Engineer: The target is a putative bacterial NADH dehydrogenase/NAD(P)H nitroreductase.

Its sequence is: MPVTDDQIHRMYDIVKMGSTSMNSCPARFVWVRTPEGKARLSKSLKPPNVPKMAGAPLTVIVAYDTEFWRELPKLFPHEDRRKMFADNPAFALDTAIRNSTLQGGYLMMAARAIGLDVGAMSGFSNAAVDEEFFAGTTLKSNFLCNIGVADETALFQRLPRFDFDEVCDVI

The starting minibinder is: SELEEYIERAYEEYLKKEGKSPDDIDEEELKTVLASALLQYAEEKGLDSEKFKKYLKEVEKLAEKMYKNR

Structure prediction before any mutation:
């Protein structure tokens, strides 16, 4: 089943309301749905992920803007924080990666909230994705997500999780 | 068919490039090679999503048949 424009917009409307540090919103999303887009993306995938991506109705490149802070006057008008990031590129990069990962997590929950299955994918070359989709820009890829209606042929048994007491402390 | 000829040619080229015979290819690698060939075909021919989905099913069946007949 294809993923519709309405579903894509609904997922993004949920994502955009998720908290990020300083409302930085560094994530940038490329929604890959057409066979041409899939062909371009496939060149960056480790072999086993090619058929998985080909069969997914939608694959999303979750990227970040390495210069996200240029938009802070719009997104965080309380005070000008651009110099803090411009003068500290390691901190800017950490902020971009951390918060785009967080926004990617919001995307995966948004997909589930509207009844879609989702799977994050790490078996790909970030450098290859960046060259194909983001050459000459300030964007860098973080990870990929396959999104779509669960077809009966791809059901996986749920893997184990930690019990609360194994990884949580209430203090 | 044009698709099947394209796919078979791509597979033969893959085997030559990798220095492999069909016996060296497990089912996962075969499926990957054929999916990649279909994606290349789709890009060259400008397939719409509906044709792509149809052809993907055909290529999956072809991969199963080719693996079984090794």
């Amino acid at each position: 089943m294809p993923v519709t424009d309405d579903q894509i917009h609904r997922m993004y409307d949920i994502v955009k309301m998720g908290s990020t540090s300083m409302n930085s919103c560094p994530a940038r999303f490329v929604w890959v749905r057409t066979p041409e887009g899939k062909a371009r993306l496939s060149k960056s995938l480790k072999p086993p992920n090619v058929p998985k991506m080909a069969g997914a109705p939608l694959t999303v490149i979750v990227a970040y803007d390495t210069e996200f802070w240029r938009e802070l006057p719009k997104l965080f008008p309380h005070e000008d924080r651009r110099k803090m990031f411009a003068d500290n590129p390691a901190f800017a990069l950490d902020t971009a990666i951390r918060n785009s990962t967080l926004q990617g997590g919001y995307l995966m929950m948004a997909a589930r909230a509207i009844g879609l299955d989702v799977g994050a994918m790490s078996g790909f070359s970030n450098a290859a994705v960046d060259e194909e989709f983001f050459a000459g820009t300030t964007l860098k890829s973080n990870f990929l997500c396959n999104i779509g209606v669960a077809d009966e042929t791809a059901l996986f048994q749920r893997l184990p999780r930690f019990d609360f007491d194994e990884v949580c402390d209430v203090i | 068919s044009e698709l099947e000829e394209y796919i078979e040619r791509a597979y033969e080229e893959y085997l030559k490039k990798e220095g492999k015979s069909p016996d060296d290819i497990d089912e996962e690698e075969l499926k990957t090679v054929l999916a990649s060939a279909l994606l290349q075909y789709a890009e060259e021919k400008g397939l719409d999503s509906e044709k792509f989905k149809k052809y993907l099913k055909e290529v999956e069946k072809l991969a199963e048949k080719m693996y079984k007949n090794r």

Analyst: Every structure and binding outcome here is a computed prediction, not an experimental measurement.

Engineer: Are the binder mutations S36V and L39F tolerated together without loss of affinity?

Analyst: No, predicted affinity falls sharply. On binder helix 2, S36 grazes target V50, while L39 rests against target K38 and A39. The variant has no reliable placement on the target. Phenylalanine may be too bulky for the leucine's site, but the two effects can't be separated.

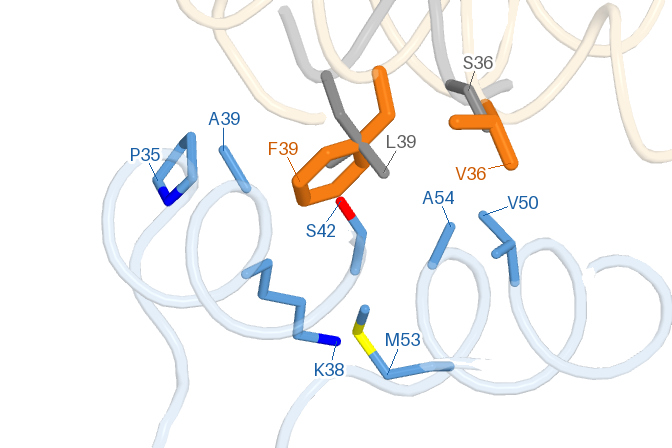
S36V and L39F near target K38, A39, S42 and V50, with old side chains gray, new ones orange and target residues blue. Here and below, any dashes link polar atoms that lie close in one sampled model; the text counts only contacts that most of the models share.

Engineer: Describe how the T32A variant binds compared with the incumbent, still the starting design.

Analyst: It is predicted to bind more tightly and becomes the incumbent. On helix 2, T32 hydrogen-bonds to the backbone of target P47 and lies against both that proline and P51. Alanine keeps only the packing with P47, suggesting that a small side chain matters more here than the hydrogen bond.

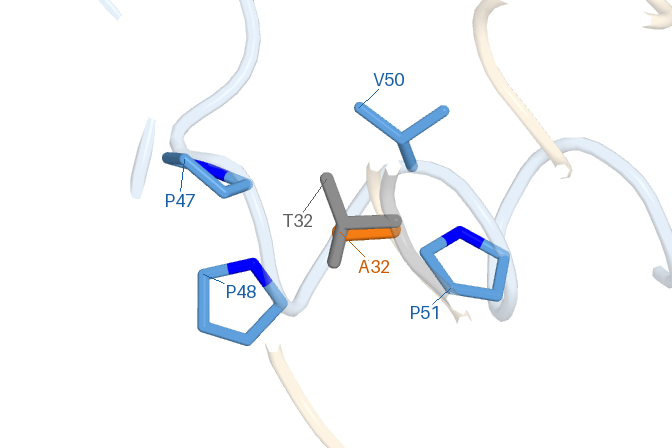
T32A beside target P47, P48, V50 and P51.

Engineer: Is the variant with E43D and L47A a weaker or stronger partner?

Analyst: Much weaker, by the prediction. E43 on helix 2 contacts target A39, and the binder's loop residue L47 brushes target P35. With both shortened, no dependable complex emerges. Lost reach or lost support for the loop could be responsible.

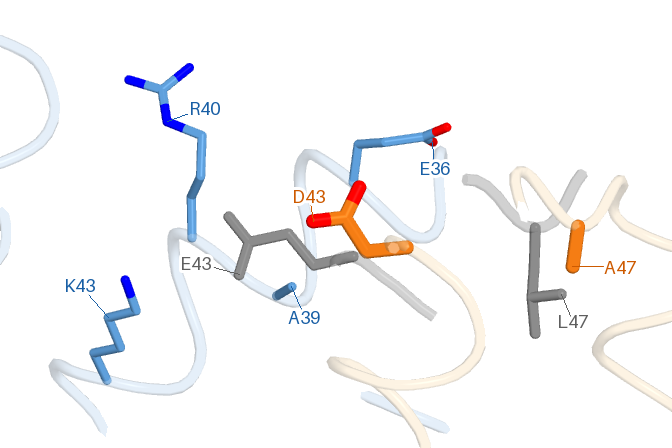
E43D and L47A, with target E36, A39, R40 and K43.

Engineer: What would you expect from E43W alone?

Analyst: Expect far weaker binding. Glutamate sits against target A39, whereas the tryptophan variant can't be placed with confidence. A large aromatic ring may suit the charged surroundings, including target R40 and K43, less well than a flexible acid.

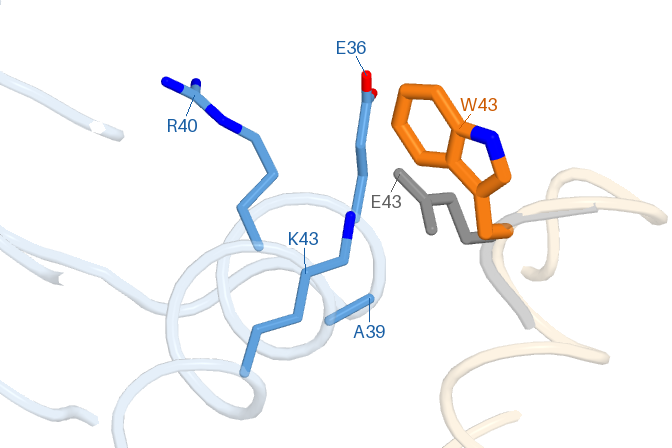
E43W laid onto the earlier design's pose, near target E36, A39, R40 and K43.

Engineer: Does the binder tolerate L47I without losing affinity?

Analyst: No, modelled affinity drops. This loop position loses its faint touch on target P35. Binder A32, L39 and A42 gain contacts with target V50, A54 and P35 respectively, while binder E43 leaves target A39 and binder F52 leaves target P35. That mixed exchange doesn't explain the decline.

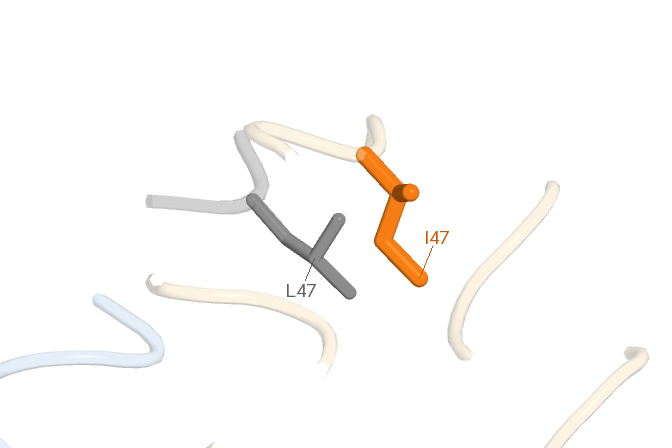
L47I, with no target residue close enough to be drawn.

Engineer: How does a variant with E28D and E60L bind compared with the incumbent?

Analyst: More tightly, in the prediction, so both join T32A. On helix 2, D28 meets target P48 just as the glutamate does. On helix 3, E60 has no lasting contact, but leucine reaches target P51. Covering a proline ring with a nonpolar side chain is a plausible benefit, though neither mutation is isolated. The other contacts change as they do with L47I, so those shifts alone are unlikely to explain the gain.

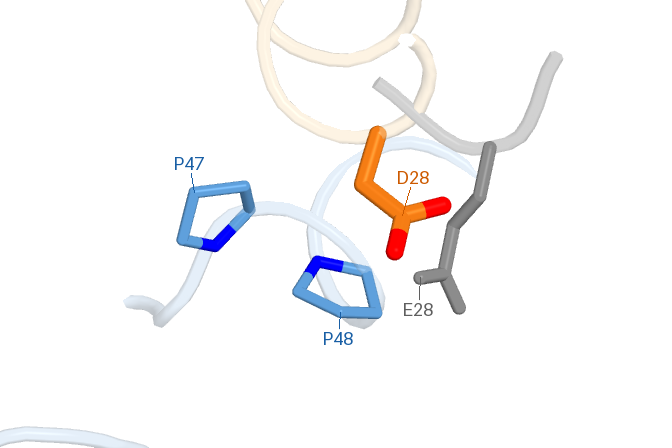
E28D beside target P47 and P48.

Engineer: Does K57R make a weaker or stronger partner?

Analyst: Apparently neither, as predicted binding is about the same. Neither lysine nor arginine at this helix 3 position engages the target consistently, and both are positively charged. The incumbent keeps K57.

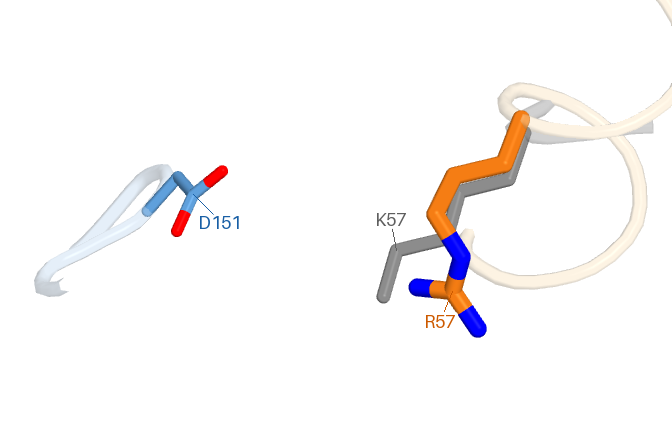
K57R, with target D151.

Engineer: What should I expect if L39A is applied?

Analyst: Expect a large loss of binding. In the incumbent, L39 on helix 2 nestles against target K38, A39 and A54. Trimming it to a methyl group leaves no credible bound arrangement. The leucine probably acts as a hydrophobic anchor between these stretches of the target.

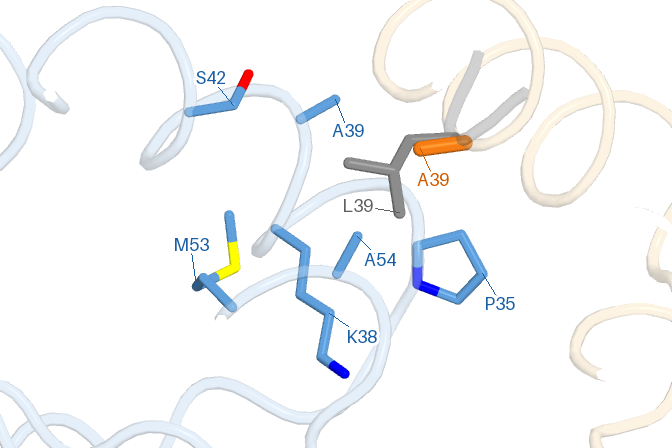
L39A laid onto the earlier design's pose, among target P35, K38, A39 and A54.

Engineer: Is A35T tolerated without loss of affinity?

Analyst: Yes, and computed affinity even improves, so it is carried forward. Alanine at this helix 2 position touches target P51, while threonine lies against target V50. Its branched side chain may fit the valine better, with binder L60 already serving the proline.

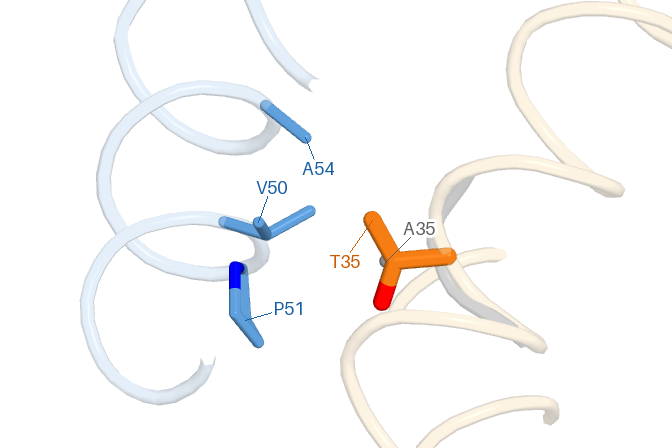
A35T near target V50, P51 and A54.

Engineer: Describe how the A42L variant binds relative to this new incumbent.

Analyst: It is predicted to bind far more weakly. Alanine and leucine both contact target P35 from helix 2, but the variant loses a hydrogen bond between binder S36 and target S42. The larger side chain may wedge the surfaces apart where they need to approach closely.

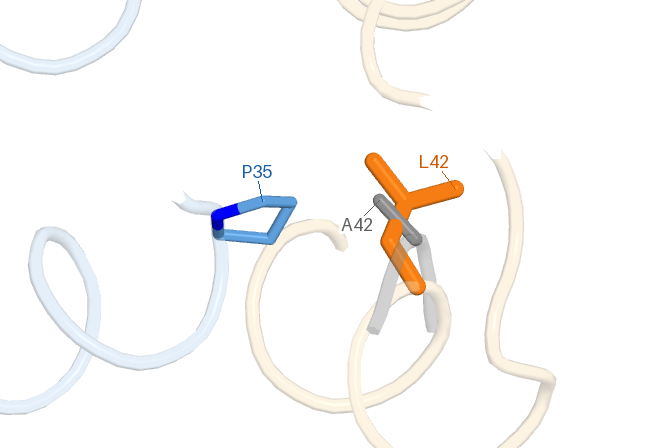
A42L beside target P35.

Engineer: Is the D28V variant a weaker or stronger partner?

Analyst: Weaker, it appears from the prediction. Aspartate on helix 2 contacts target P48, and valine adds target P47, yet binder S36 again loses its bond to target S42. Extra nonpolar contact is no guarantee of improvement, and this position may prefer a polar side chain.

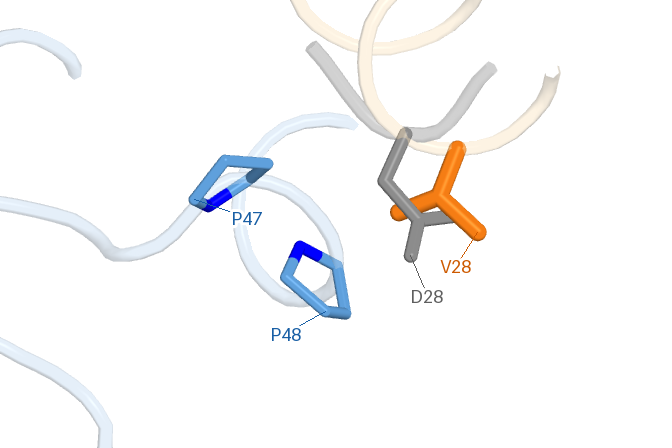
D28V beside target P47 and P48.

Engineer: What would you expect of A32W?

Analyst: Expect weaker binding. A32 fits against target P47 and V50, whereas tryptophan meets target P47 and P51, and the binder shifts. Binder T35 gains target P51, and binder E43 gains target A39 plus a salt bridge to target K43. However, binder D28, S36 and L39 lose target P48, S42 and A54 respectively. As with T32A, the smaller residue seems to seat helix 2 better.

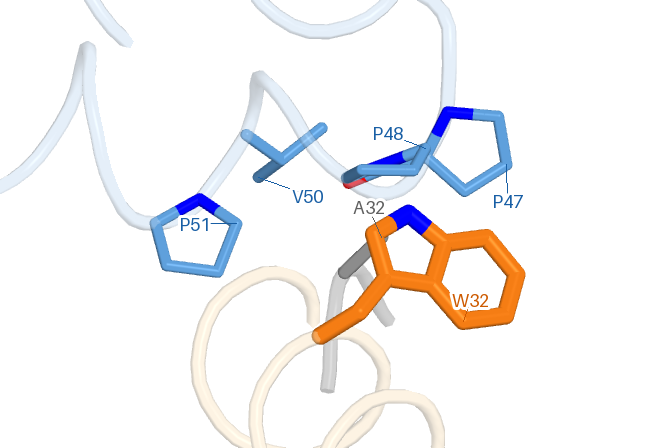
A32W among target P47, P48, V50 and P51.

Engineer: Can the binder take F52G and L56D together without losing affinity?

Analyst: No, the predicted loss is large. On helix 3, F52 leans on target A54, and L56 skims target P51, A54 and G55. The variant has no trustworthy docked position. Glycine removes the ring and can destabilize a helix, while aspartate brings charge to a nonpolar patch. Either or both could be responsible.

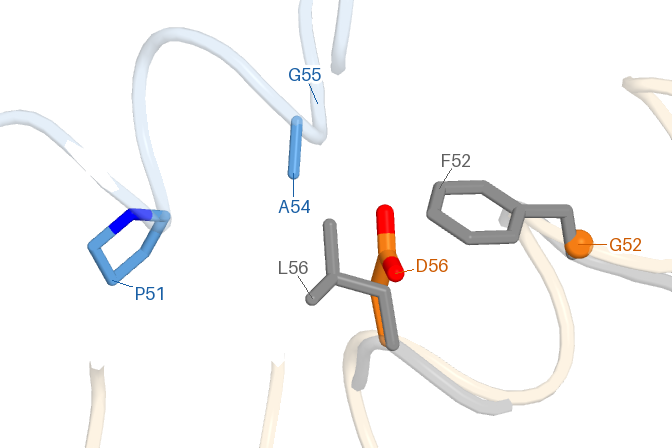
F52G and L56D laid onto the earlier design's pose, near target P51, A54 and G55.

Engineer: How does the variant with A32E and S49M compare with the incumbent?

Analyst: Its modelled binding is much weaker. Binder position 32 keeps target P47 but trades V50 for P48 and P51. On helix 3, S49 only grazes target P2, while methionine reaches target R33 and P35. The binder moves, and its T35, E43 and F52 pick up target P51, A39 and P35 respectively. Its D28, S36 and L39 lose the same partners as with A32W, which hints at crowding from position 32, although S49M may contribute.

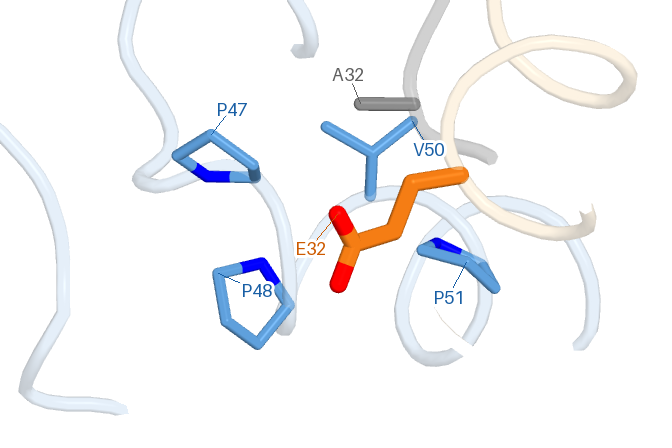
A32E among target P47, P48, V50 and P51.

Engineer: Do S36R and K53Q together make a weaker or stronger partner?

Analyst: Stronger, according to the prediction, and both are kept. On helix 2, arginine lies against target S42, replacing the serine's hydrogen bond, so that bond is evidently dispensable here. On helix 3, K53 has only a glancing contact with target M1, whereas glutamine hydrogen-bonds to the backbone of target G55. The gain could come from the arginine's long chain, the glutamine's amide or both.

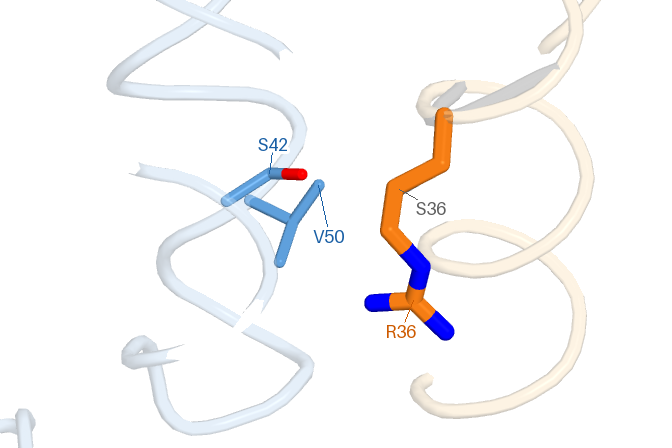
S36R near target S42 and V50.

Engineer: What would you expect with S21T?

Analyst: Expect roughly unchanged binding. This binder position lies in a loop, where neither serine nor the similar threonine holds a contact with the target. The incumbent keeps S21.

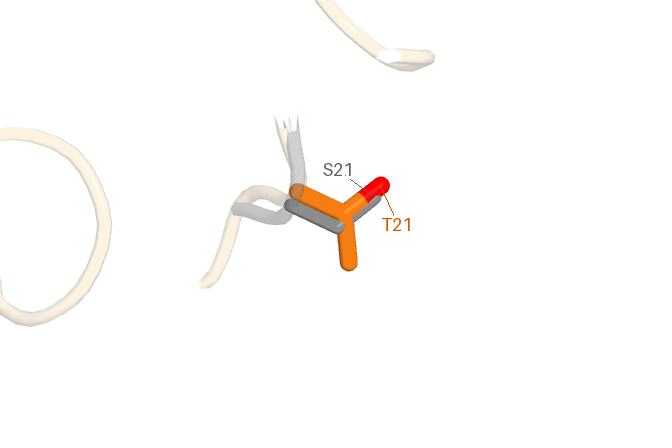
S21T, with no target residue near enough to be drawn.

Engineer: Which design is best overall?

Analyst: The one carrying E28D, T32A, A35T, S36R, K53Q and E60L. It is predicted to bind far better than the starting design, with a confidently modelled interface.

Its sequence is: SELEEYIERAYEEYLKKEGKSPDDIDEDELKAVLTRALLQYAEEKGLDSEKFQKYLKEVLKLAEKMYKNR

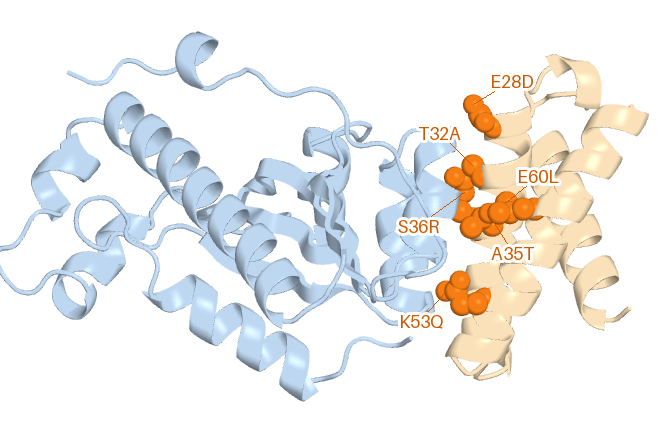
The whole final complex, with the target pale blue, the binder pale orange and side chains that differ from the start as orange spheres.

Engineer: What does this target want from a binder?

Analyst: The predictions favor close, mostly nonpolar packing over its exposed prolines, alanines and valine. Binder helix 2 carries much of the interface. Its apparent anchor is L39, against target P35, K38, A39 and A54. Small alanines are favored at binder position 32, facing target P47 and V50, and at 42, facing target P35. Threonine at binder position 35 suits target V50. Acidic residues remain at either end, with binder D28 on target P48 and binder E43 on target E36.

Helix 3 supplies hydrophobic cover, with F52 on target A54 and L60 on target P51. Binder Q53 adds a hydrogen bond to the backbone of target G55, and binder R36 rests on target S42. D28 with L60, and R36 with Q53, are supported only as pairs.

The predictions disfavor bulk at binder positions 32 and 42, alanine at 39, tryptophan at 43, valine at 28 and even isoleucine at 47. They also disfavor replacing F52 and L56 together with glycine and aspartate. New contacts seem to help only when the rest of the binder stays well seated.